# Designing a nanobody against tail completion protein gp17

The target is tail completion protein gp17 from Alphaproteobacteria.

Target sequence: MNSEQGAAGALVSALVTVLREVAGLSQVSDGIPLQAGDAAAVIEAGPETDWGFKGGEGAEVRVAILVTCGGETPARARLLVERTRAAVATIGPDLAGWTLVGLTMLRSRVVREAGPKWIAVVEYRARMMRATVLG

Starting nanobody, numbered sequentially along the chain: QVQLQESGGGLVQPGGSLRLSCAASGSFFSIADMGWYRQTPGNQRELVATITSGGSTNYADSLKGRFTISRENAENTVYLQMNSLKPEDTAIYYCKYFLTLAGLPLDEYWGQGTQVTVSS

The two are predicted to dock like this:
Amino acid sequence: MNSEQGAAGALVSALVTVLREVAGLSQVSDGIPLQAGDAAAVIEAGPETDWGFKGGEGAEVRVAILVTCGGETPARARLLVERTRAAVATIGPDLAGWTLVGLTMLRSRVVREAGPKWIAVVEYRARMMRATVLG
Amino acid sequence: QVQLQESGGGLVQPGGSLRLSCAASGSFFSIADMGWYRQTPGNQRELVATITSGGSTNYADSLKGRFTISRENAENTVYLQMNSLKPEDTAIYYCKYFLTLAGLPLDEYWGQGTQVTVSS
């Protein structure tokens, strides 16, 4: 499954694995599902961009984790964000042949949606590298 | 998966008006940016209008004052009011749903389009 993944695929697979262990998340998906239930987490990966460095293959991937949940206040969304961030901090360093060399949270926010619902958005920048095989 | 359903297209005489609607399913509409694009045969899709999740709008210069984009988050719907229609507005109109997070477009989704025909 993982032996020939690009950087974004490797990152998303790792995120799915760790987020499925987060207490309070009921659903984890790669991309927006047709139906997102209460306490669903969604991973949205951007395109890979070249993160050039001497001596190997480097990639930069931007990724967002979206969490939707119900409640009268944003408190539950904030709790799920903290649990999500804690889980994300555990990935790596080896991701399906890529080495995760940096994972930076860029921003986190909670937004009210229609009804007693909230969306949390947590955005990361991942920098990954893979050594070039020399013949 | 986001699904978009356009409606409101049809045949209209020059000078007439139409209101297009695009209903989004599957979600996170309140943080998404929305847009309308149009396409004639043999040409690339061209921007008509966009509206951000915060309500800021942008229009193609050639459509000045004739078209208005709006959104209703409670209905997960974006609208395009088209007034003073001209034959050159004849096209397939497509709804676009897109996320722009940390300044990058992450995902975009397109509807199947609705035909607008302006002729006497």
């Amino acid at each position: 499954m993982n032996s020939e993944q690009g950087a974004a695929g490797a990152l998303v697979s790792a995120l799915v694995t760790v987020l499925r262990e987060v207490a309070g998340l009921s659903q984890v998906s790669d991309g927006i599902p047709l139906q997102a239930g209460d306490a669903a987490a969604v991973i949205e990966a951007g395109p890979e961009t070249d993160w050039g460095f001497k001596g190997g293959e480097g990639a930069e991937v931007r990724v967002a984790i979206l969490v939707t949940c119900g409640g009268e206040t944003p408190a539950r969304a904030r709790l799920l964000v903290e649990r999500t961030r804690a889980a994300v901090a555990t990935i790596g360093p080896d991701l399906a042949g890529w080495t995760l060399v940096g994972l930076t949270m860029l921003r986190s926010r909670v937004v009210r949606e229609a009804g007693p619902k909230w969306i949390a958005v947590v955005e990361y920048r991942a920098r990954m590298m893979r050594a070039t095989v020399l013949g | 998966q986001v699904q978009l359903q356009e409606s409101g297209g049809g045949l209209v005489q020059p000078g007439g008006s139409l209101r297009l609607s695009c209903a989004a399913s599957g979600s996170f509409f309140s943080i998404a940016d929305m847009g309308w694009y149009r396409q004639t045969p043999g040409n690339q899709r061209e921007l008509v209008a966009t509206i951000t999740s915060g309500g800021s709008t942008n229009y193609a210069d050639s459509l000045k004052g004739r078209f208005t984009i709006s959104r209703e988050n409670a209905e997960n719907t974006v609208y395009l009011q088209m007034n003073s229609l001209k034959p050159e507005d004849t096209a397939i109109y497509y709804c676009k749903y897109f996320l722009t997070l940390a300044g990058l477009p992450l995902d975009e989704y397109w509807g199947q389009g609705t035909q607008v025909t302006v002729s006497s």

Every structure and outcome here is computed, and none has been confirmed by experiment.

## 1. L99D/L104F

Is L99D/L104F better than the starting nanobody, worse, or tied? Worse, by prediction.

Both edits lie in the binder's CDR3 loop, where Leu99 rests against target Glu44 and Leu104 against target Arg62. The edited binder cannot be placed on the target with confidence, so its contacts are unknown. Aspartate may repel Glu44, or phenylalanine may fit poorly beside Arg62. The starting nanobody remains the running best.

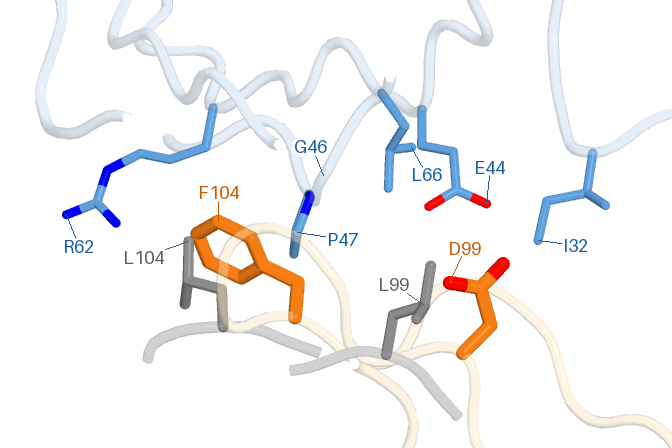
L99D/L104F near target Glu44, Pro47 and Arg62, with old side chains in gray, new ones in orange and target residues in blue. In every panel, a dashed line is a polar contact in that particular model; a bond that most other predictions lack is treated as absent in the text.

## 2. Y97K/L99N/L101I/A102V

Does Y97K/L99N/L101I/A102V make a better or a worse binder? A worse one, according to the prediction.

Before these CDR3 edits, binder Tyr97 meets target Ile32, Leu99 meets Glu44 and Leu101 meets Glu123, while Ala102 only grazes the surface. Afterward, no reliable pose emerges. Trading tyrosine and leucine for more polar side chains plausibly weakens the packing, but no single edit can be blamed. All are dropped.

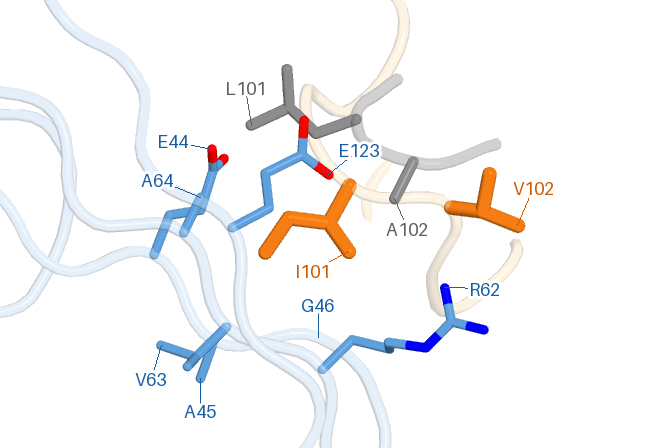
L101I/A102V with target residues including Arg62, Ala64 and Glu123.

## 3. G26M/D107W

Would G26M/D107W improve the binder? Probably not; it is predicted to be worse.

Binder Gly26, in CDR1, brushes target Leu34, and Asp107, in CDR3, sits near the like-charged target Glu44. Removing that repulsion sounds helpful, yet this design has no dependable pose. Both replacements add considerable bulk, which may be hard to accommodate, and losing glycine may restrict the loop. Neither is kept.

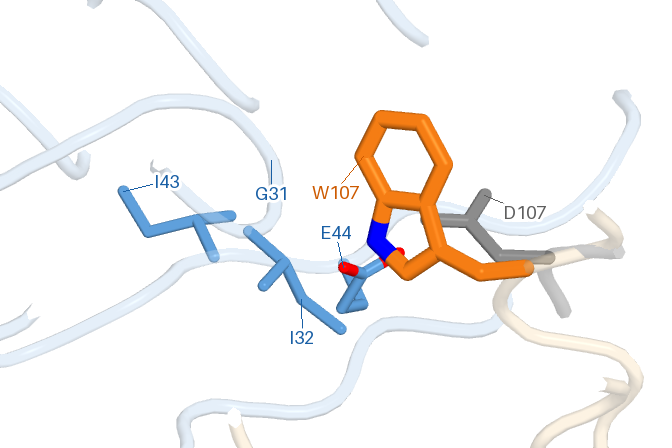
D107W laid onto the earlier design's pose, near target Ile32, Ile43 and Glu44.

## 4. F28K/S30I

Consider F28K/S30I: does it raise, lower or preserve binding? It lowers predicted binding sharply.

In CDR1, binder Phe28 lies on a largely hydrophobic target patch of Ile32, Val42, Leu66, Thr68 and Ile119, while Ser30 touches target Glu113. The new design's placement is uncertain. Putting a charged lysine on that patch is the likelier problem, since burying a charge is costly, though S30I may contribute. The running best stands.

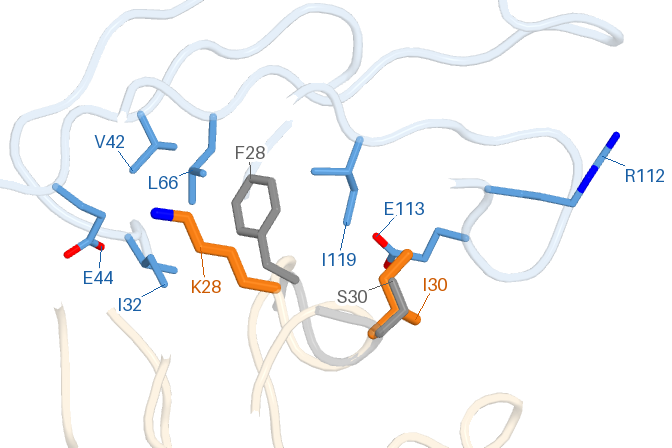
F28K/S30I laid onto the earlier design's pose, with target Ile32, Val42, Leu66, Glu113 and Ile119.

## 5. I31L/A32S/A102L/L106F

How would you tag I31L/A32S/A102L/L106F: better, worse or tied? The prediction says better.

At binder position 106, leucine only skims the target, whereas phenylalanine lies across the strand segments Glu44 to Pro47 and Arg62 to Ala64. The small alanines and glycine there probably leave a shallow surface that suits a flat ring. Binder Leu102 also reaches further than alanine, settling against the target's Leu106, Arg107 and Glu123, and binder Leu104 gains target Pro47.

In CDR1, position 31 trades target Leu66 for Val111 while keeping Ile119, and position 32 has no stable contact either way. The edits share the credit, and together they form the new running best.

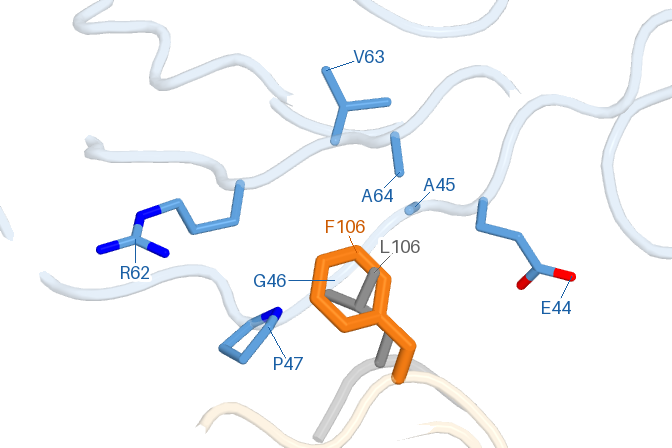
L106F with target Glu44 to Pro47 and Arg62 to Ala64.

## 6. L101K/L102G

Does L101K/L102G turn this into a better or a worse binder? A far worse one, as modelled.

In the running best, both binder leucines touch target Glu123, and Leu102 also reaches target Leu106 and Arg107. Lysine might seem a natural partner for Glu123, but no convincing pose results. Nearby target arginines may repel it, while glycine removes a packing side chain and may loosen CDR3. Both edits are discarded.

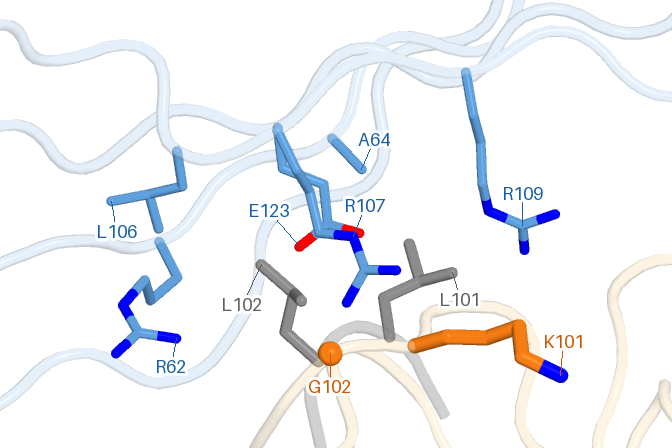
L101K/L102G near target Arg62, Leu106, Arg107, Arg109 and Glu123.

## 7. L102K/P105N

Would L102K/P105N help? Probably not; the computed result is much worse.

Binder Leu102 lies against target Leu106, Arg107 and Glu123, and binder Pro105 lightly touches target Pro47. The edited complex is too uncertain to read contacts from. Lysine may be unwelcome beside Arg107, and losing proline's rigidity may change the shape of CDR3. The running best is unchanged.

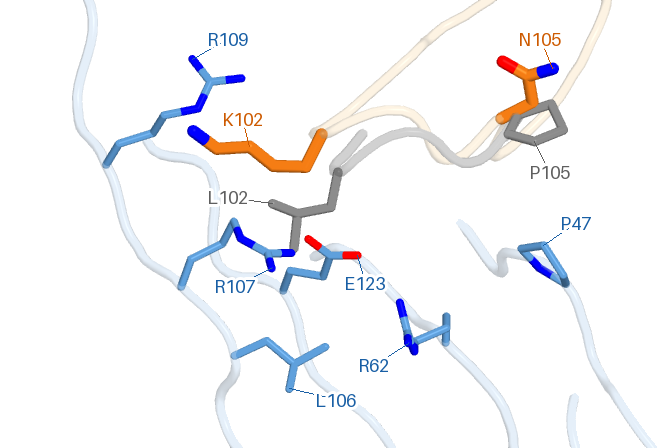
L102K/P105N near target Pro47, Leu106, Arg107 and Glu123.

## 8. L104V/D107S

Take L104V/D107S: does binding rise, fall or hold? It is predicted to rise.

Binder Val104 keeps leucine's contacts with target Pro47 and Arg62. Binder Ser107 forms a hydrogen bond to target Glu44, where aspartate sets one negative charge beside another. That exchange is the most plausible source of the gain, though it is not tested alone. Both edits carry forward, despite the loss of binder Ser30's backbone hydrogen bond to target Glu113 and Leu102's contact with target Leu106.

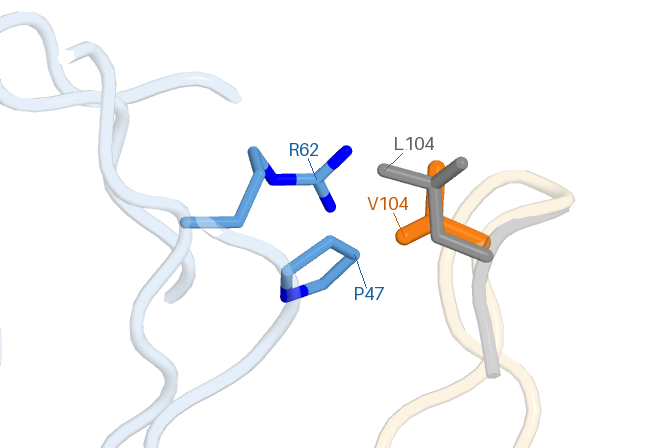
L104V beside target Pro47 and Arg62.

## 9. F28I/F106L

Is F28I/F106L better, worse or a tie? Far worse, by prediction.

Each edit replaces a binder ring with a smaller aliphatic side chain. Ile28 keeps target Ile32, Leu66 and Ile119 but loses Val42 and Thr68. Binder Leu106 retains only Glu44 from the strand surface that phenylalanine covers. Hydrophobicity alone seems insufficient at one or both positions, and the running best keeps its phenylalanines.

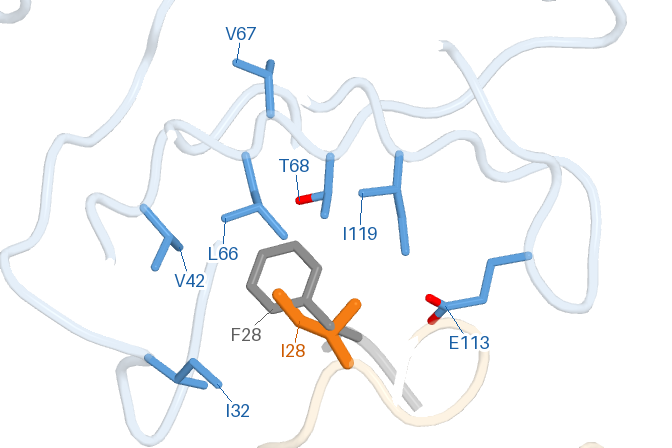
F28I among target Ile32, Val42, Leu66, Thr68 and Ile119.

## 10. S30A

Would you judge the binder better or worse with S30A? Better, according to the prediction.

Binder Ser30 makes a hydrogen bond to target Glu113, in a loop, whereas alanine simply rests against that residue. The contacts alone do not explain the gain. Perhaps the hydrogen bond is worth little in competition with water, and a methyl group is cheaper to bury. Ala30 joins the running best.

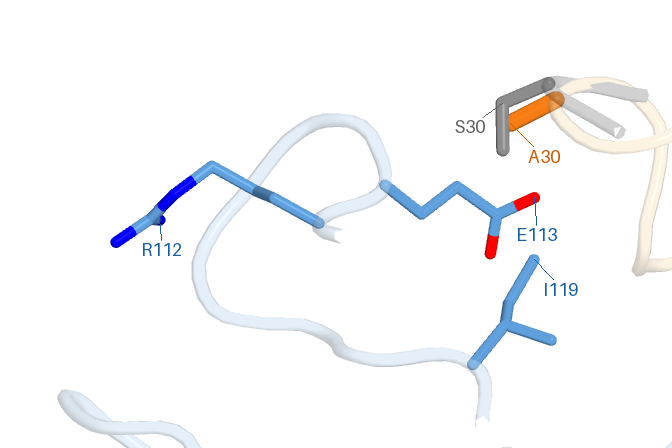
S30A near target Arg112, Glu113 and Ile119.

## 11. G26T/S27A/F28M/F106I

Would G26T/S27A/F28M/F106I make the binder better? Probably not; it is modelled as much worse.

Binder positions 26 and 27 only graze the target before and after, and Met28 covers the same patch as phenylalanine, though a backbone hydrogen bond to target Glu113 disappears here and appears at Ala30. Binder Ile106 touches just Glu44 and Gly46, and target Arg62 also loses its contact with binder Val104 and its backbone hydrogen bond with Leu101. The shrunken CDR3 footprint is the leading suspect. None of these edits is kept.

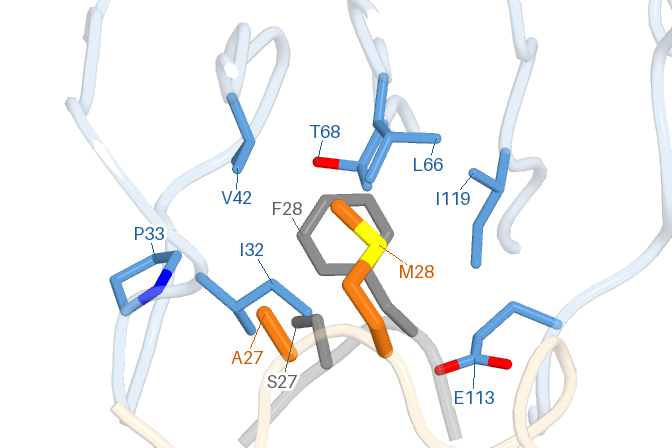
S27A/F28M near target Ile32, Val42, Leu66, Glu113 and Ile119.

## 12. F106L

Consider F106L alone: does it raise, lower or preserve binding? It greatly lowers predicted binding.

Leucine keeps target Glu44 but gives up Ala45, Gly46 and Arg62 to Ala64. Hydrogen bonds from binder Leu101 to target Arg62 and from Ser107 to Glu44 vanish too. This design isolates the value of the ring, which appears both to cover the strands and to steady the surrounding loop. Phe106 stays.

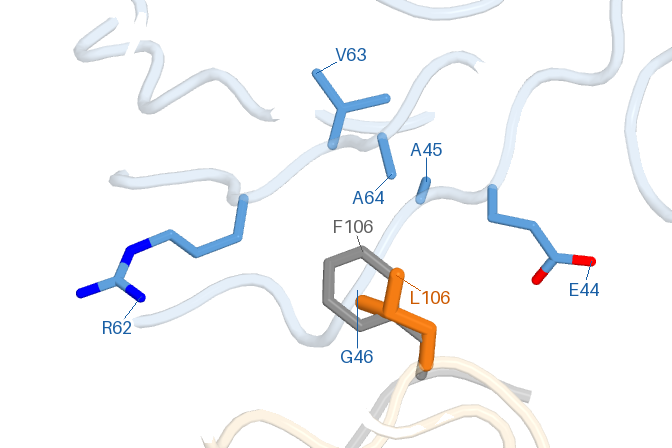
F106L with target Glu44 to Gly46 and Arg62 to Ala64.

## 13. V104G

Which fits V104G: better, worse or tied? Worse, as computed.

Binder Val104 leans on target Pro47 and Arg62, whereas glycine makes no lasting contact. Binder Leu101 also loses its backbone hydrogen bond to Arg62. New contacts from Phe106 to target Pro47 and from Leu102 to target Glu123 apparently fail to compensate. A nonpolar side chain seems useful here, and the edit is dropped.

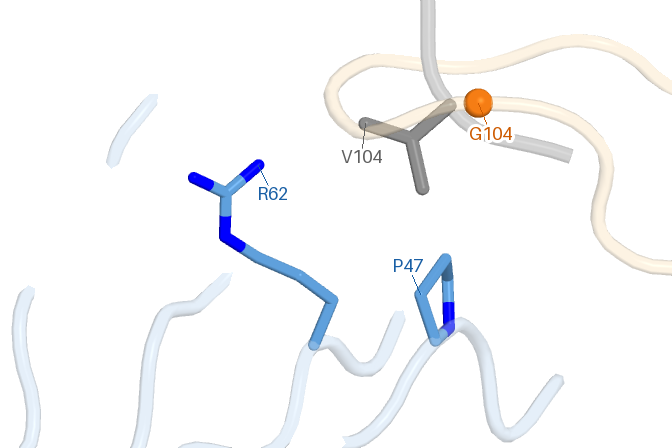
V104G beside target Pro47 and Arg62.

## 14. S27V/V104L

Does S27V/V104L give a better or a worse binder? A better one, by prediction.

The restored binder Leu104 touches target Pro47 and Arg62 just as valine does, and Val27, like serine, only brushes the target. The differences lie elsewhere. Binder Gln1 shifts its backbone hydrogen bond from target Ile32 to Leu34, Ala30 gains one to Glu113, and Leu31 picks up Val111. Meanwhile, binder Gln3 loses target Leu34 and Phe28 loses Thr68. These mixed changes do not clearly explain the gain, but both edits enter the running best.

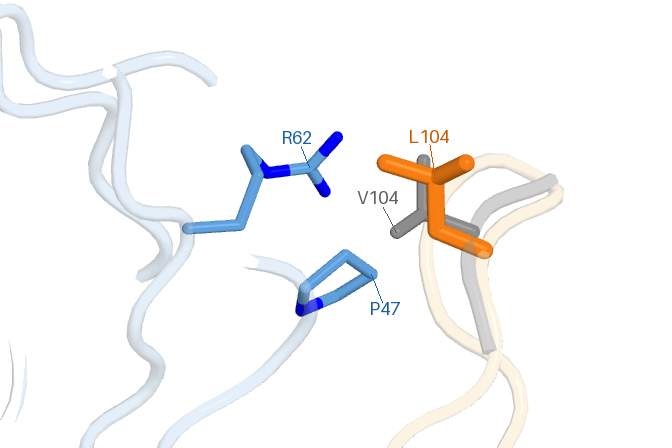
V104L beside target Pro47 and Arg62.

## 15. L31F/L99N

Would L31F/L99N be an improvement? Probably not; the prediction is far worse.

Binder Leu31 nestles among target Val111, Ile119 and Val121, and Leu99 lies against target Glu44. With the edits, no trustworthy pose is found. Phenylalanine may overfill the space at position 31. Every design with a polar residue at 99 also fares worse, though always alongside other edits. Both leucines stay.

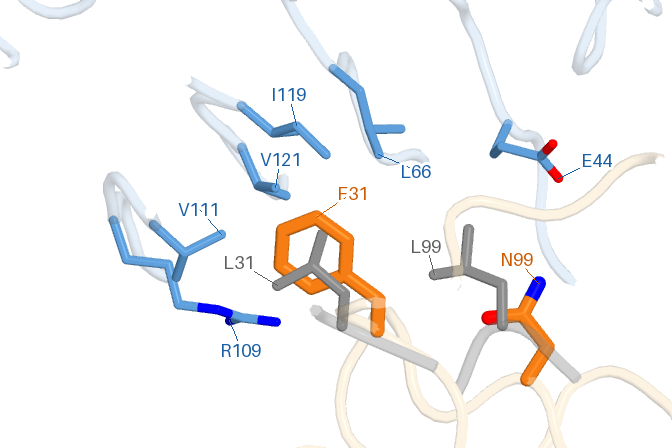
L31F/L99N near target Glu44, Val111, Ile119 and Val121.

## What the target asks of a binder

Design 14 is the best overall. It differs from the start by S27V/S30A/I31L/A32S/A102L/L106F/D107S and is predicted to be far better, with a confidently modelled interface.

Final sequence: QVQLQESGGGLVQPGGSLRLSCAASGVFFALSDMGWYRQTPGNQRELVATITSGGSTNYADSLKGRFTISRENAENTVYLQMNSLKPEDTAIYYCKYFLTLLGLPFSEYWGQGTQVTVSS

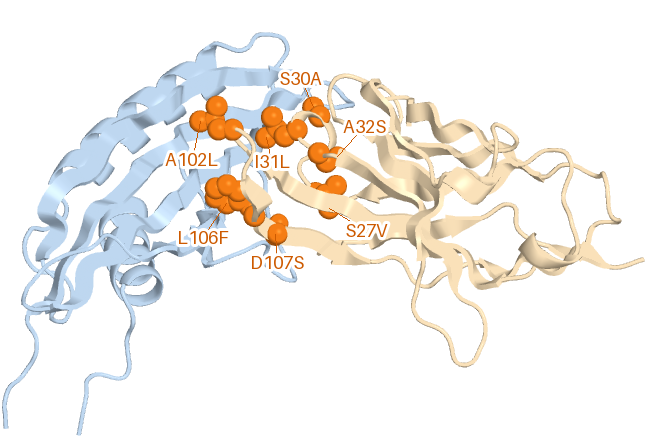
The whole final complex, with the target in pale blue, the binder in pale orange and side chains that differ from the start as orange spheres.

The predictions favor a binder that lays hydrophobic side chains across the target's strands. The clearest preference is phenylalanine at binder position 106, over target Glu44 to Pro47, Arg62 and Val63. In CDR1, they favor Phe28 on target Ile32, Val42, Leu66 and Ile119, and Leu31 on Val111, Ile119 and Val121, although these positions are only ever edited in combination with others.

In CDR3, the favored design keeps leucines at 99, 101 and 102, against target Glu44, Glu123 and Arg107 respectively, and either leucine or valine serves at 104. Small, uncharged binder residues do well at 30, where alanine meets target Glu113, and probably at 107, where serine bonds to target Glu44.

The predictions argue most directly against losing the ring at 106 or the side chain at 104. More tentatively, they discourage an acid beside target Glu44, extra bulk at binder positions 31 and 107, and charged or polar replacements for the hydrophobic contacts, even where the neighboring target residue is charged.